# Designing a minibinder against amicyanin

The surface this binder covers on amicyanin, from Nocardiaceae, is made of loops, where methionine, leucine and proline side chains lie among charged and polar ones. The binder is a helical protein of 83 residues.

Target sequence: MKALGLLAALSITLAATACSTSTTPAAPAEPAAENQVTVADRMFTPQSLTITAGETVTWVFADRAMAHNVVADDKSFRSELMQSGQFTHTFDTAGTYTYHCTPHPDMTATIIVEP

Starting binder: SSSSDEEEAIRFLRRLARQNGVSLDLLLYIYVQVKSALDNGGGEDEDNINIDLDDDYRSQVTEEQLRRFIRIILRYIRRMRRR

The two are predicted to dock like this:
């Protein structure tokens, strides 16, 4: 009675799958978070952001546990209470704009708008 | 004018939090969830509104108290929307 079952280790698998050049025709071209403020953890990050007049700031709400808003101290802009999503405002006039979160009054920040 | 209604809502929730010894953040969370439920066609009955609380919030309230806050806030939002 013969039982034979020795298979030698097989050849080198060339797993050099050429990474296909990613043909990404519709990717957003701008991954940078310029003019962006993150709203989370009772913080606006960054707390001071400098922009040029005519530019738009985007506040990104990323706090599943707390609702926040963005309220200008001079009342020139205001968001609703949000836990997620985005709020935007375009600053056409140079100046210094302080703002806060209404339910969290120690939660404050500034937009500096240069000419 | 919904922004002035929201400032009024925050004042109401702050008073409610003080009266019941719970955090304002808990009631703000419930408020946003109840608004969302109403906007999505739910919330005719507070029993149909389900809110998943974070662990920190869960320690502040019993299930009975949570249902009571949902009912209070639901009634508040409906009243404000009729004005």
């Amino acid at each position: 009675m013969k039982a034979l079952g020795l298979l030698a280790a097989l050849s080198i698998t060339l797993a050099a799958t050429a990474c296909s050049t990613s043909t990404t025709p519709a990717a957003p071209a701008e991954p940078a978070a310029e003019n962006q403020v993150t709203v989370a953890d009772r913080m606006f990050t960054p707390q001071s952001l400098t922009i040029t007049a005519g530019e738009t700031v985007t506040w990104v709400f990323a706090d599943r546990a707390m609702a926040h808003n963005v309220v200008a101290d001079d009342k020139s802009f205001r968001s609703e209470l949000m836990q997620s999503g985005q709020f935007t405002h375009t600053f056409d006039t140079a100046g210094t704009y302080t703002y806060h979160c209404t339910p969290h009054p120690d939660m404050t920040a500034t937009i500096i708008v240069e000419p | 004018s919904s922004s002035s209604d929201e400032e009024e809502a925050i004042r109401f929730l702050r008073r409610l939090a003080r009266q019941n010894g719970v955090s304002l953040d808990l009631l703000l969370y419930i408020y946003v969830q109840v608004k969302s439920a109403l906007d999505n066609g739910g919330g005719e009955d507070e029993d149909n509104i389900n809110i998943d609380l974070d662990d920190d919030y869960r320690s502040q309230v019993t299930e009975e108290q949570l249902r009571r806050f949902i009912r209070i806030i639901l009634r508040y939002i409906r009243r404000m929307r009729r004005r």

The binder's first helix lies against target Arg78, Glu80, Leu81, Thr102 and Pro103. Its second helix reaches from target Met66 and His104 across to Gln83 and Glu80, and its third meets the backbone of target Ala65. All structures and binding effects here are computed, not measured. Each trial makes a substitution in the parent sequence, meaning the best design so far.

1. Q: Should Q33N be considered a predicted gain-of-binding variant? A: Yes, it gains binding in the model and is carried forward. On binder helix 2, both glutamine and asparagine hydrogen-bond to target Gln83. The shorter side chain may give up less freedom to make that bond, but the contacts alone do not explain the gain.

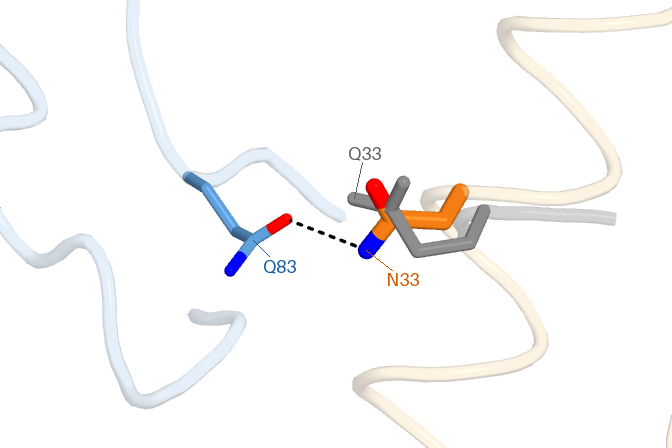
Q33N, with the old side chain in gray, the new one in orange and target Gln83 in blue. Only one of the repeated predictions is pictured each time, with dashes for its possible hydrogen bonds; some don't hold up in repeat predictions, and the text doesn't count them.

2. Q: Is it true that I10Y would leave predicted binding unaffected? A: No, it is expected to drop sharply, so isoleucine stays. Ile10, on binder helix 1, rests against target Leu81 and Thr102. With tyrosine, the binder cannot be placed reliably, which suggests that the large ring does not fit.

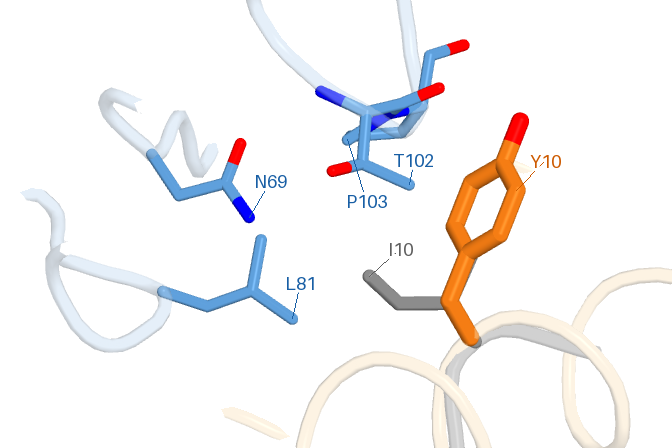
I10Y laid onto the parent's pose, with target Asn69, Leu81, Thr102 and Pro103.

3. Q: Does S3F leave modelled binding unchanged? A: No, modelled binding goes up, and S3F joins the parent sequence. Ser3, early in binder helix 1, lies against target Arg78. Phenylalanine keeps that contact and reaches target Val71 and Lys75 too. In this setting, the broader packing seems to outweigh the loss of binder Glu7's salt bridge to Arg78.

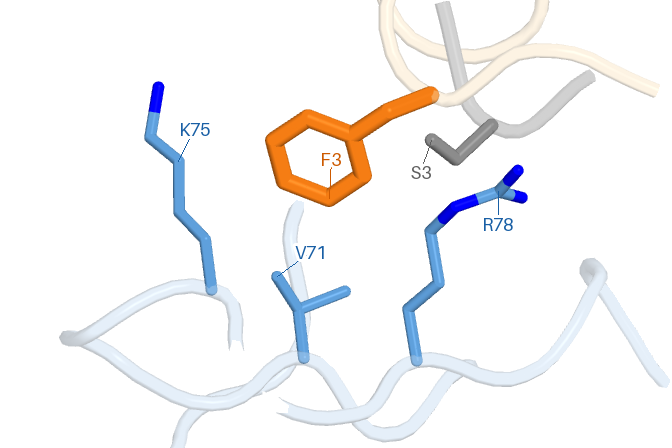
S3F beside target Val71, Lys75 and Arg78.

4. Q: Is D54T predicted to make this a better binder? A: Yes, it is, and the substitution is kept. Asp54, in a binder loop, only grazes target Ala65, while threonine lightly brushes Arg64 as well. Binder Phe3 meanwhile slips off target Val71 and Lys75, so the contacts offer no clear reason for the gain.

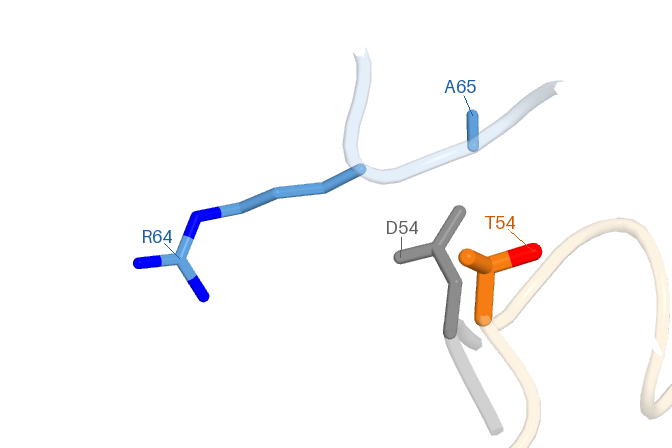
D54T beside target Arg64 and Ala65.

5. Q: Which is predicted to bind more strongly, Y29I or the parent sequence? A: The variant appears stronger and becomes the parent. Tyr29, on binder helix 2, sits against target Gln83. Isoleucine adds target Ala65 and Met66, and binder Phe3 regains target Val71. A compact, branched hydrocarbon probably suits these nonpolar neighbors better than a flat ring.

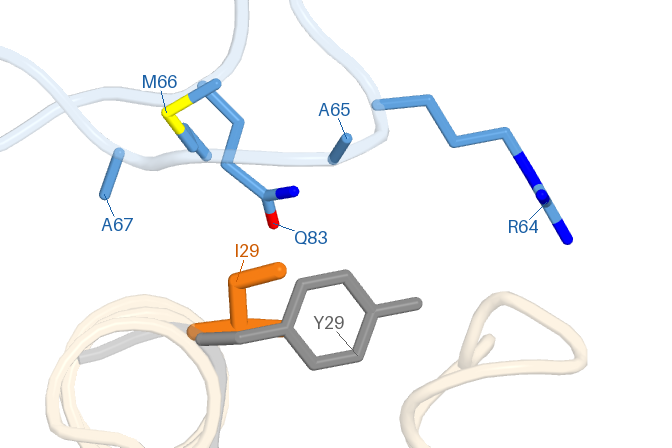
Y29I among target Arg64, Ala65, Met66, Ala67 and Gln83.

6. Q: Should E6D count as a gain-of-binding variant in the model? A: Yes, it gains predicted binding and is carried forward. Glu6, on binder helix 1, forms a salt bridge with target Arg78 and a hydrogen bond to the Leu81 backbone, but lies close to the negative Glu80. Aspartate keeps only the salt bridge, and binder Ile10 also leaves Leu81. Relief from charge repulsion plausibly more than repays those losses.

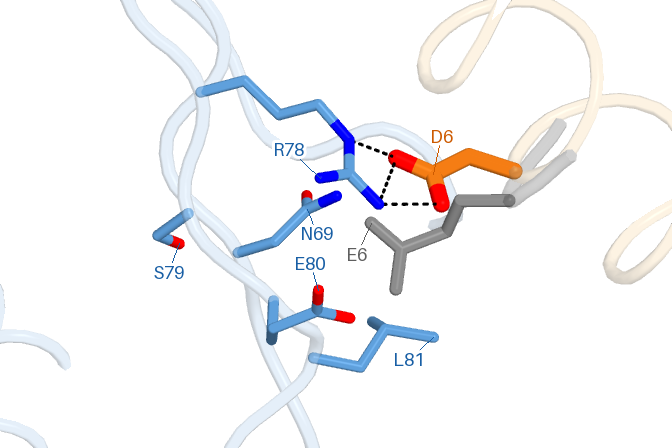
E6D with target Asn69, Arg78, Ser79, Glu80 and Leu81.

7. Q: Is it true that L28N would leave computed binding unaffected? A: No, computed binding would drop, and leucine stays. Leu28, on binder helix 2, leans on target Pro103, whereas asparagine meets Leu81 instead. Binder Ser2 and Phe3 also lose packing. A polar amide is probably a poor replacement for leucine beside the nonpolar proline ring.

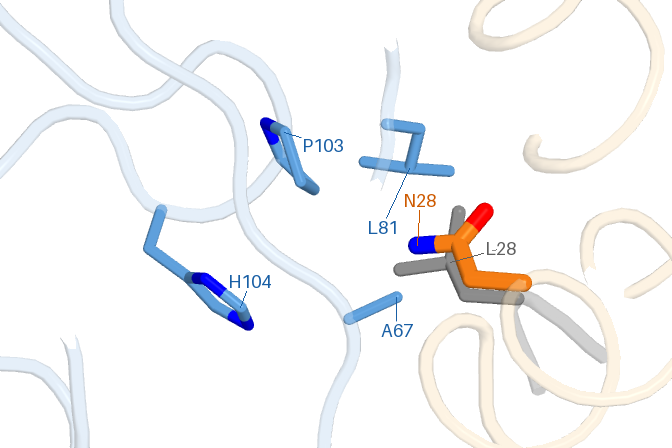
L28N among target Ala67, Leu81, Pro103 and His104.

8. Q: Does F3W leave predicted binding unchanged? A: No, it goes down, so the parent stands. Like phenylalanine, tryptophan covers target Val71, Lys75 and Arg78. Binder Ser2 loses Arg78 while binder Ile10 regains target Leu81, a trade that does not clearly account for the decline.

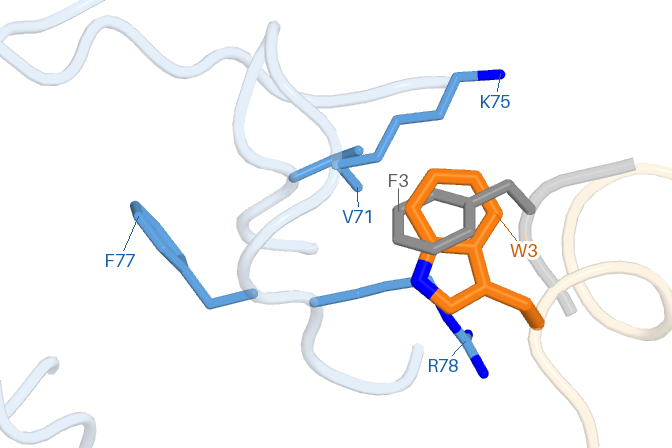
F3W beside target Val71, Lys75, Phe77 and Arg78.

9. Q: Does K35M make this a better binder in the model? A: No, predicted binding is about the same, and lysine is retained. Lys35, on binder helix 2, forms a salt bridge with target Glu80, which methionine hardly reaches. The charge pair apparently adds little, as often happens when water competes for both partners.

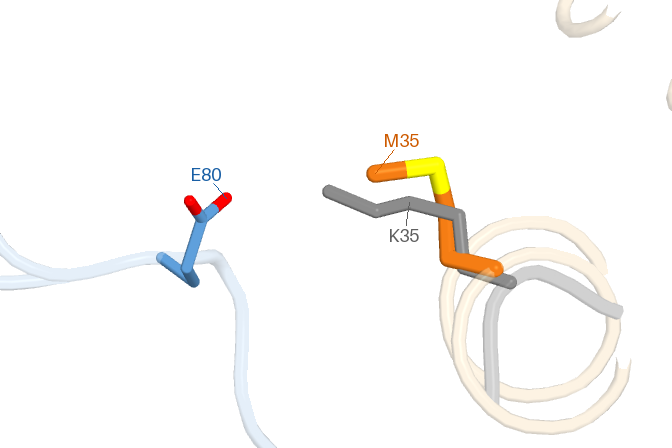
K35M beside target Glu80.

10. Q: Rank F3Y against the parent sequence: which is expected to bind more strongly? A: The parent is, and it stays. Tyrosine gives up phenylalanine's hold on target Val71, Lys75 and Arg78 and finds no stable partner. Binder Asp6 trades its Arg78 salt bridge for contact with target Leu81. The added hydroxyl may disfavor the ring's former placement.

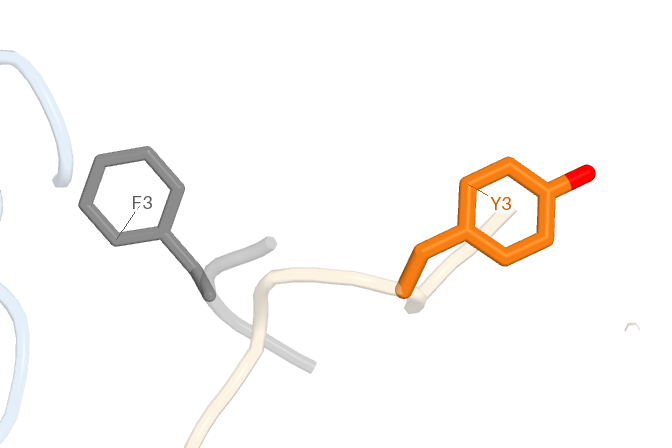
F3Y, with the old binder laid onto the new pose and no target residue near enough to draw.

11. Q: Should L24Y be considered a predicted gain-of-binding variant? A: No, the modelled effect is neutral, and the parent is unchanged. Leu24, on binder helix 2, skims target Pro103. Tyrosine settles against it, and binder Leu28 picks up target Ala67, yet the extra contact brings no evident benefit.

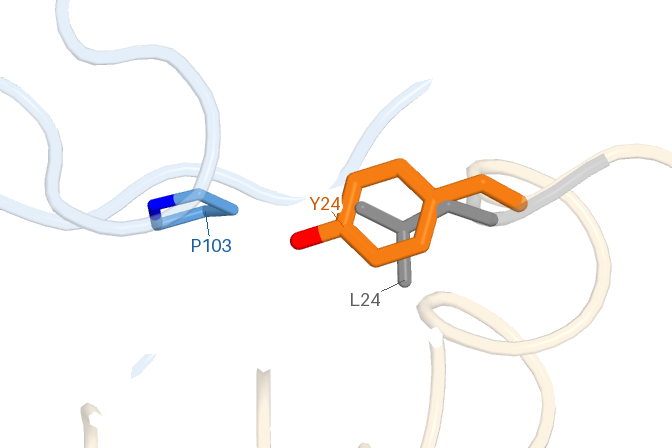
L24Y beside target Pro103.

12. Q: Is it true that D52M would leave modelled binding unaffected? A: No, it is predicted to fall steeply, so aspartate stays. Asp52, in the binder loop, forms a salt bridge with target Arg64, while uncharged methionine makes no lasting contact. Helix 1 contacts also rearrange, with binder Ile10 moving from target Pro103 to Leu81. This bridge may help position the whole binder.

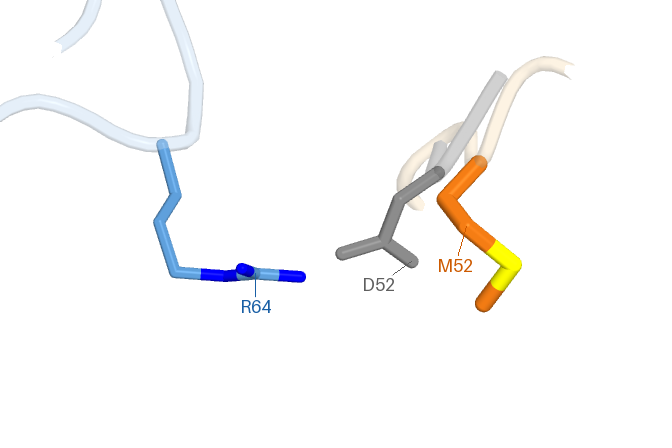
D52M beside target Arg64.

13. Q: Does F3S leave predicted binding unchanged? A: Yes, essentially unchanged, and the parent keeps Phe3. Serine loses target Val71 and Lys75 but touches Arg78 and Glu80. Binder Ser2 now hydrogen-bonds to Glu80, and binder Asp6 swaps its salt bridge for a hydrogen bond to the target's Leu81 backbone. This arrangement may compensate, suggesting that phenylalanine's advantage in trial 3 depends on the surrounding sequence, which has since changed.

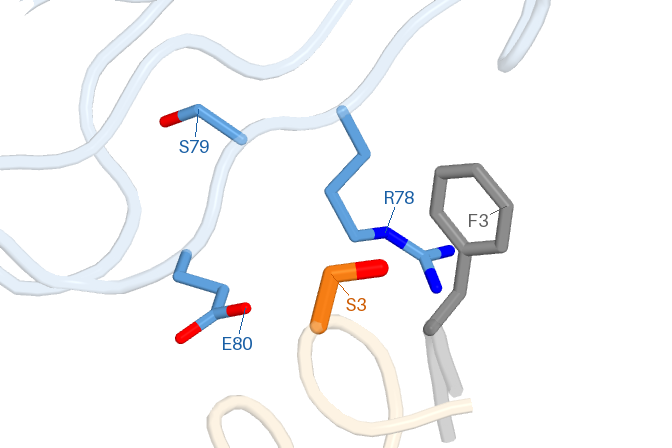
F3S, with the old binder laid onto the new pose, beside target Arg78, Ser79 and Glu80.

14. Q: Is T54A predicted to make this a better binder? A: No, a worse one, so threonine remains. In the current parent, binder Thr54 nestles against target Arg64 and Ala65. Alanine holds neither, probably because it is too small to span the gap.

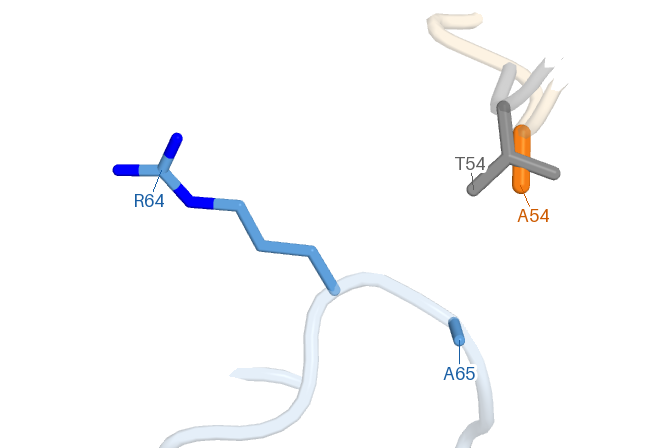
T54A beside target Arg64 and Ala65.

15. Q: Which binds more strongly in the model, V32R or the parent sequence? A: The parent, by a wide predicted margin, so it stays. Val32, on binder helix 2, rests on target Leu81. Arginine extends to target Met82 and Gln83 and hydrogen-bonds to the latter, but binder Asn33 loses its own Gln83 bond and binder Asp52 loses its bridge to target Arg64. The long side chain seems to disrupt more than it supplies.

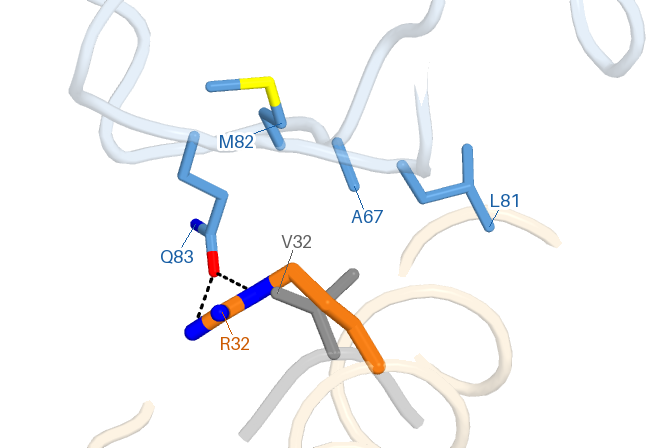
V32R among target Ala67, Leu81, Met82 and Gln83.

16. Q: Should V32I count as a predicted gain-of-binding variant? A: No, it loses binding in the model and is set aside. Isoleucine meets target Ala67 and Gln83 in place of Leu81, and binder Asn33 again loses its hydrogen bond. Even one extra carbon may crowd this spot.

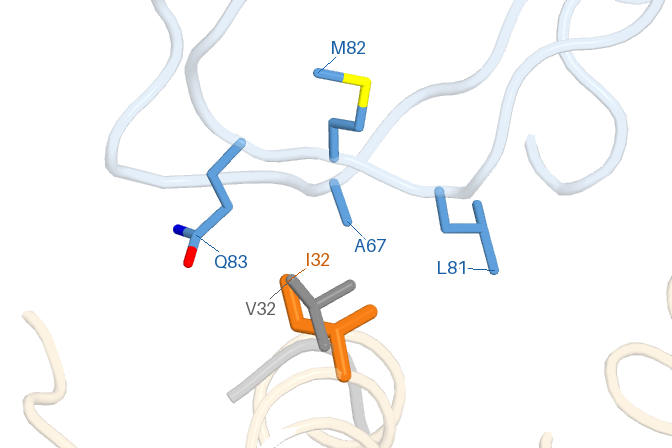
V32I among target Ala67, Leu81, Met82 and Gln83.

17. Q: Is it true that R14F would leave computed binding unaffected? A: No, it is expected to drop, and arginine is kept. Arg14, on binder helix 1, only brushes target Pro103, and phenylalanine has no consistent contact. The cost may be indirect: binder Ser2 and Phe3 lose packing, although binder Asp6 and Glu7 gain hydrogen bonds to the target.

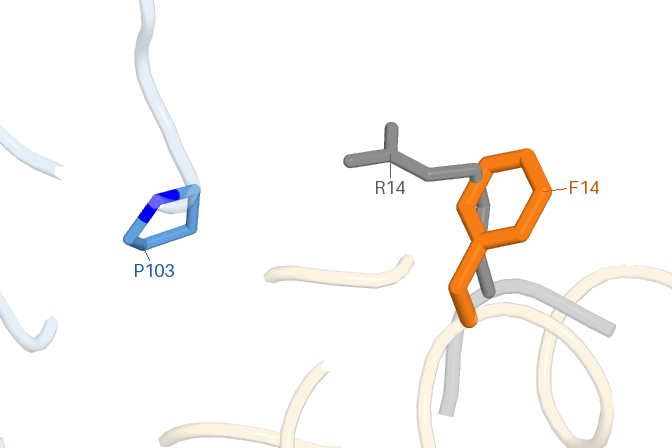
R14F near target Pro103.

18. Q: Does L28Y leave modelled binding unchanged? A: No, modelled binding goes down sharply, and leucine stays. Tyrosine keeps target Pro103 and adds Leu81, but binder Ile10 comes off Pro103 and binder Asp25 off target Met66. The bulky ring may wedge neighboring parts of the interface apart.

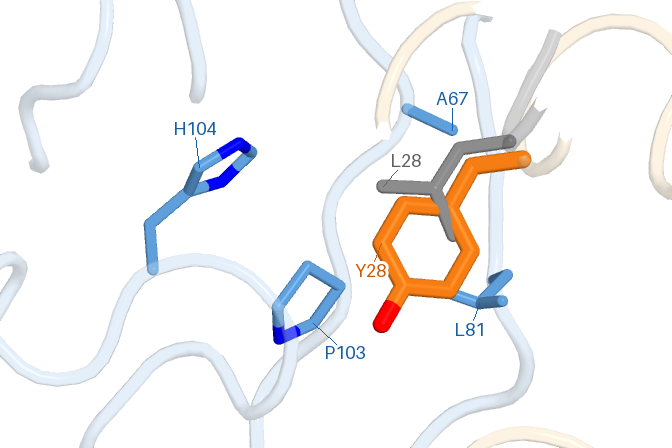
L28Y among target Ala67, Leu81, Pro103 and His104.

The best design is S3F+E6D+Y29I+Q33N+D54T. It is predicted to bind far better than the starting binder, and its interface is modelled with confidence.

Final binder: SSFSDDEEAIRFLRRLARQNGVSLDLLLIIYVNVKSALDNGGGEDEDNINIDLTDDYRSQVTEEQLRRFIRIILRYIRRMRRR

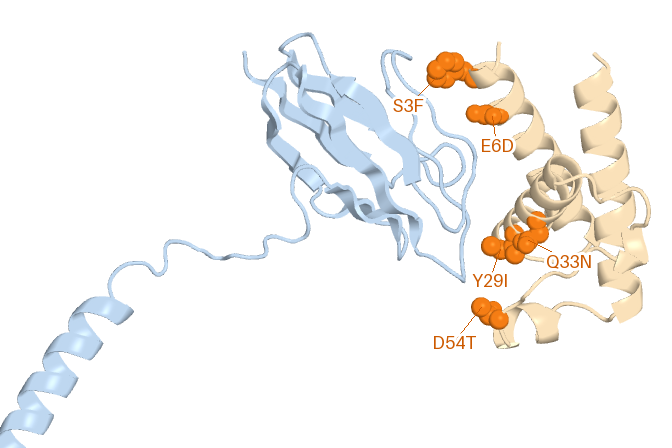
The final complex, with the target in pale blue, the binder in pale orange and the side chains that differ from the start as orange spheres.

So what does this target want from a binder? At the center, the predictions favor aliphatic side chains of closely matched size: binder Ile10 and Leu28 on target Pro103, binder Ile29 on target Ala65, Met66 and Gln83, and binder Val32 on target Leu81. Around them, they favor short polar residues. Binder Asp52 pairs with target Arg64, binder Thr54 fits against Arg64 and Ala65, binder Asn33 bonds to Gln83, and binder Asp6 reaches target Arg78 while staying clear of Glu80. Binder Asp25, Tyr31 and Tyr57 also line the interface, but no trial tests them.

The edges are more forgiving in the model, accepting tyrosine at binder position 24 and methionine at 35. In the final sequence, position 3 does about as well with serine as with phenylalanine, though worse with tyrosine or tryptophan. The predictions argue against tyrosine at binder positions 10, 28 and 29, asparagine at 28, phenylalanine at 14, enlarging Val32, trimming Thr54 to alanine and giving up the Asp52 salt bridge. On this surface, they favor a side chain that fits alongside its neighbors over one that simply touches more of the target.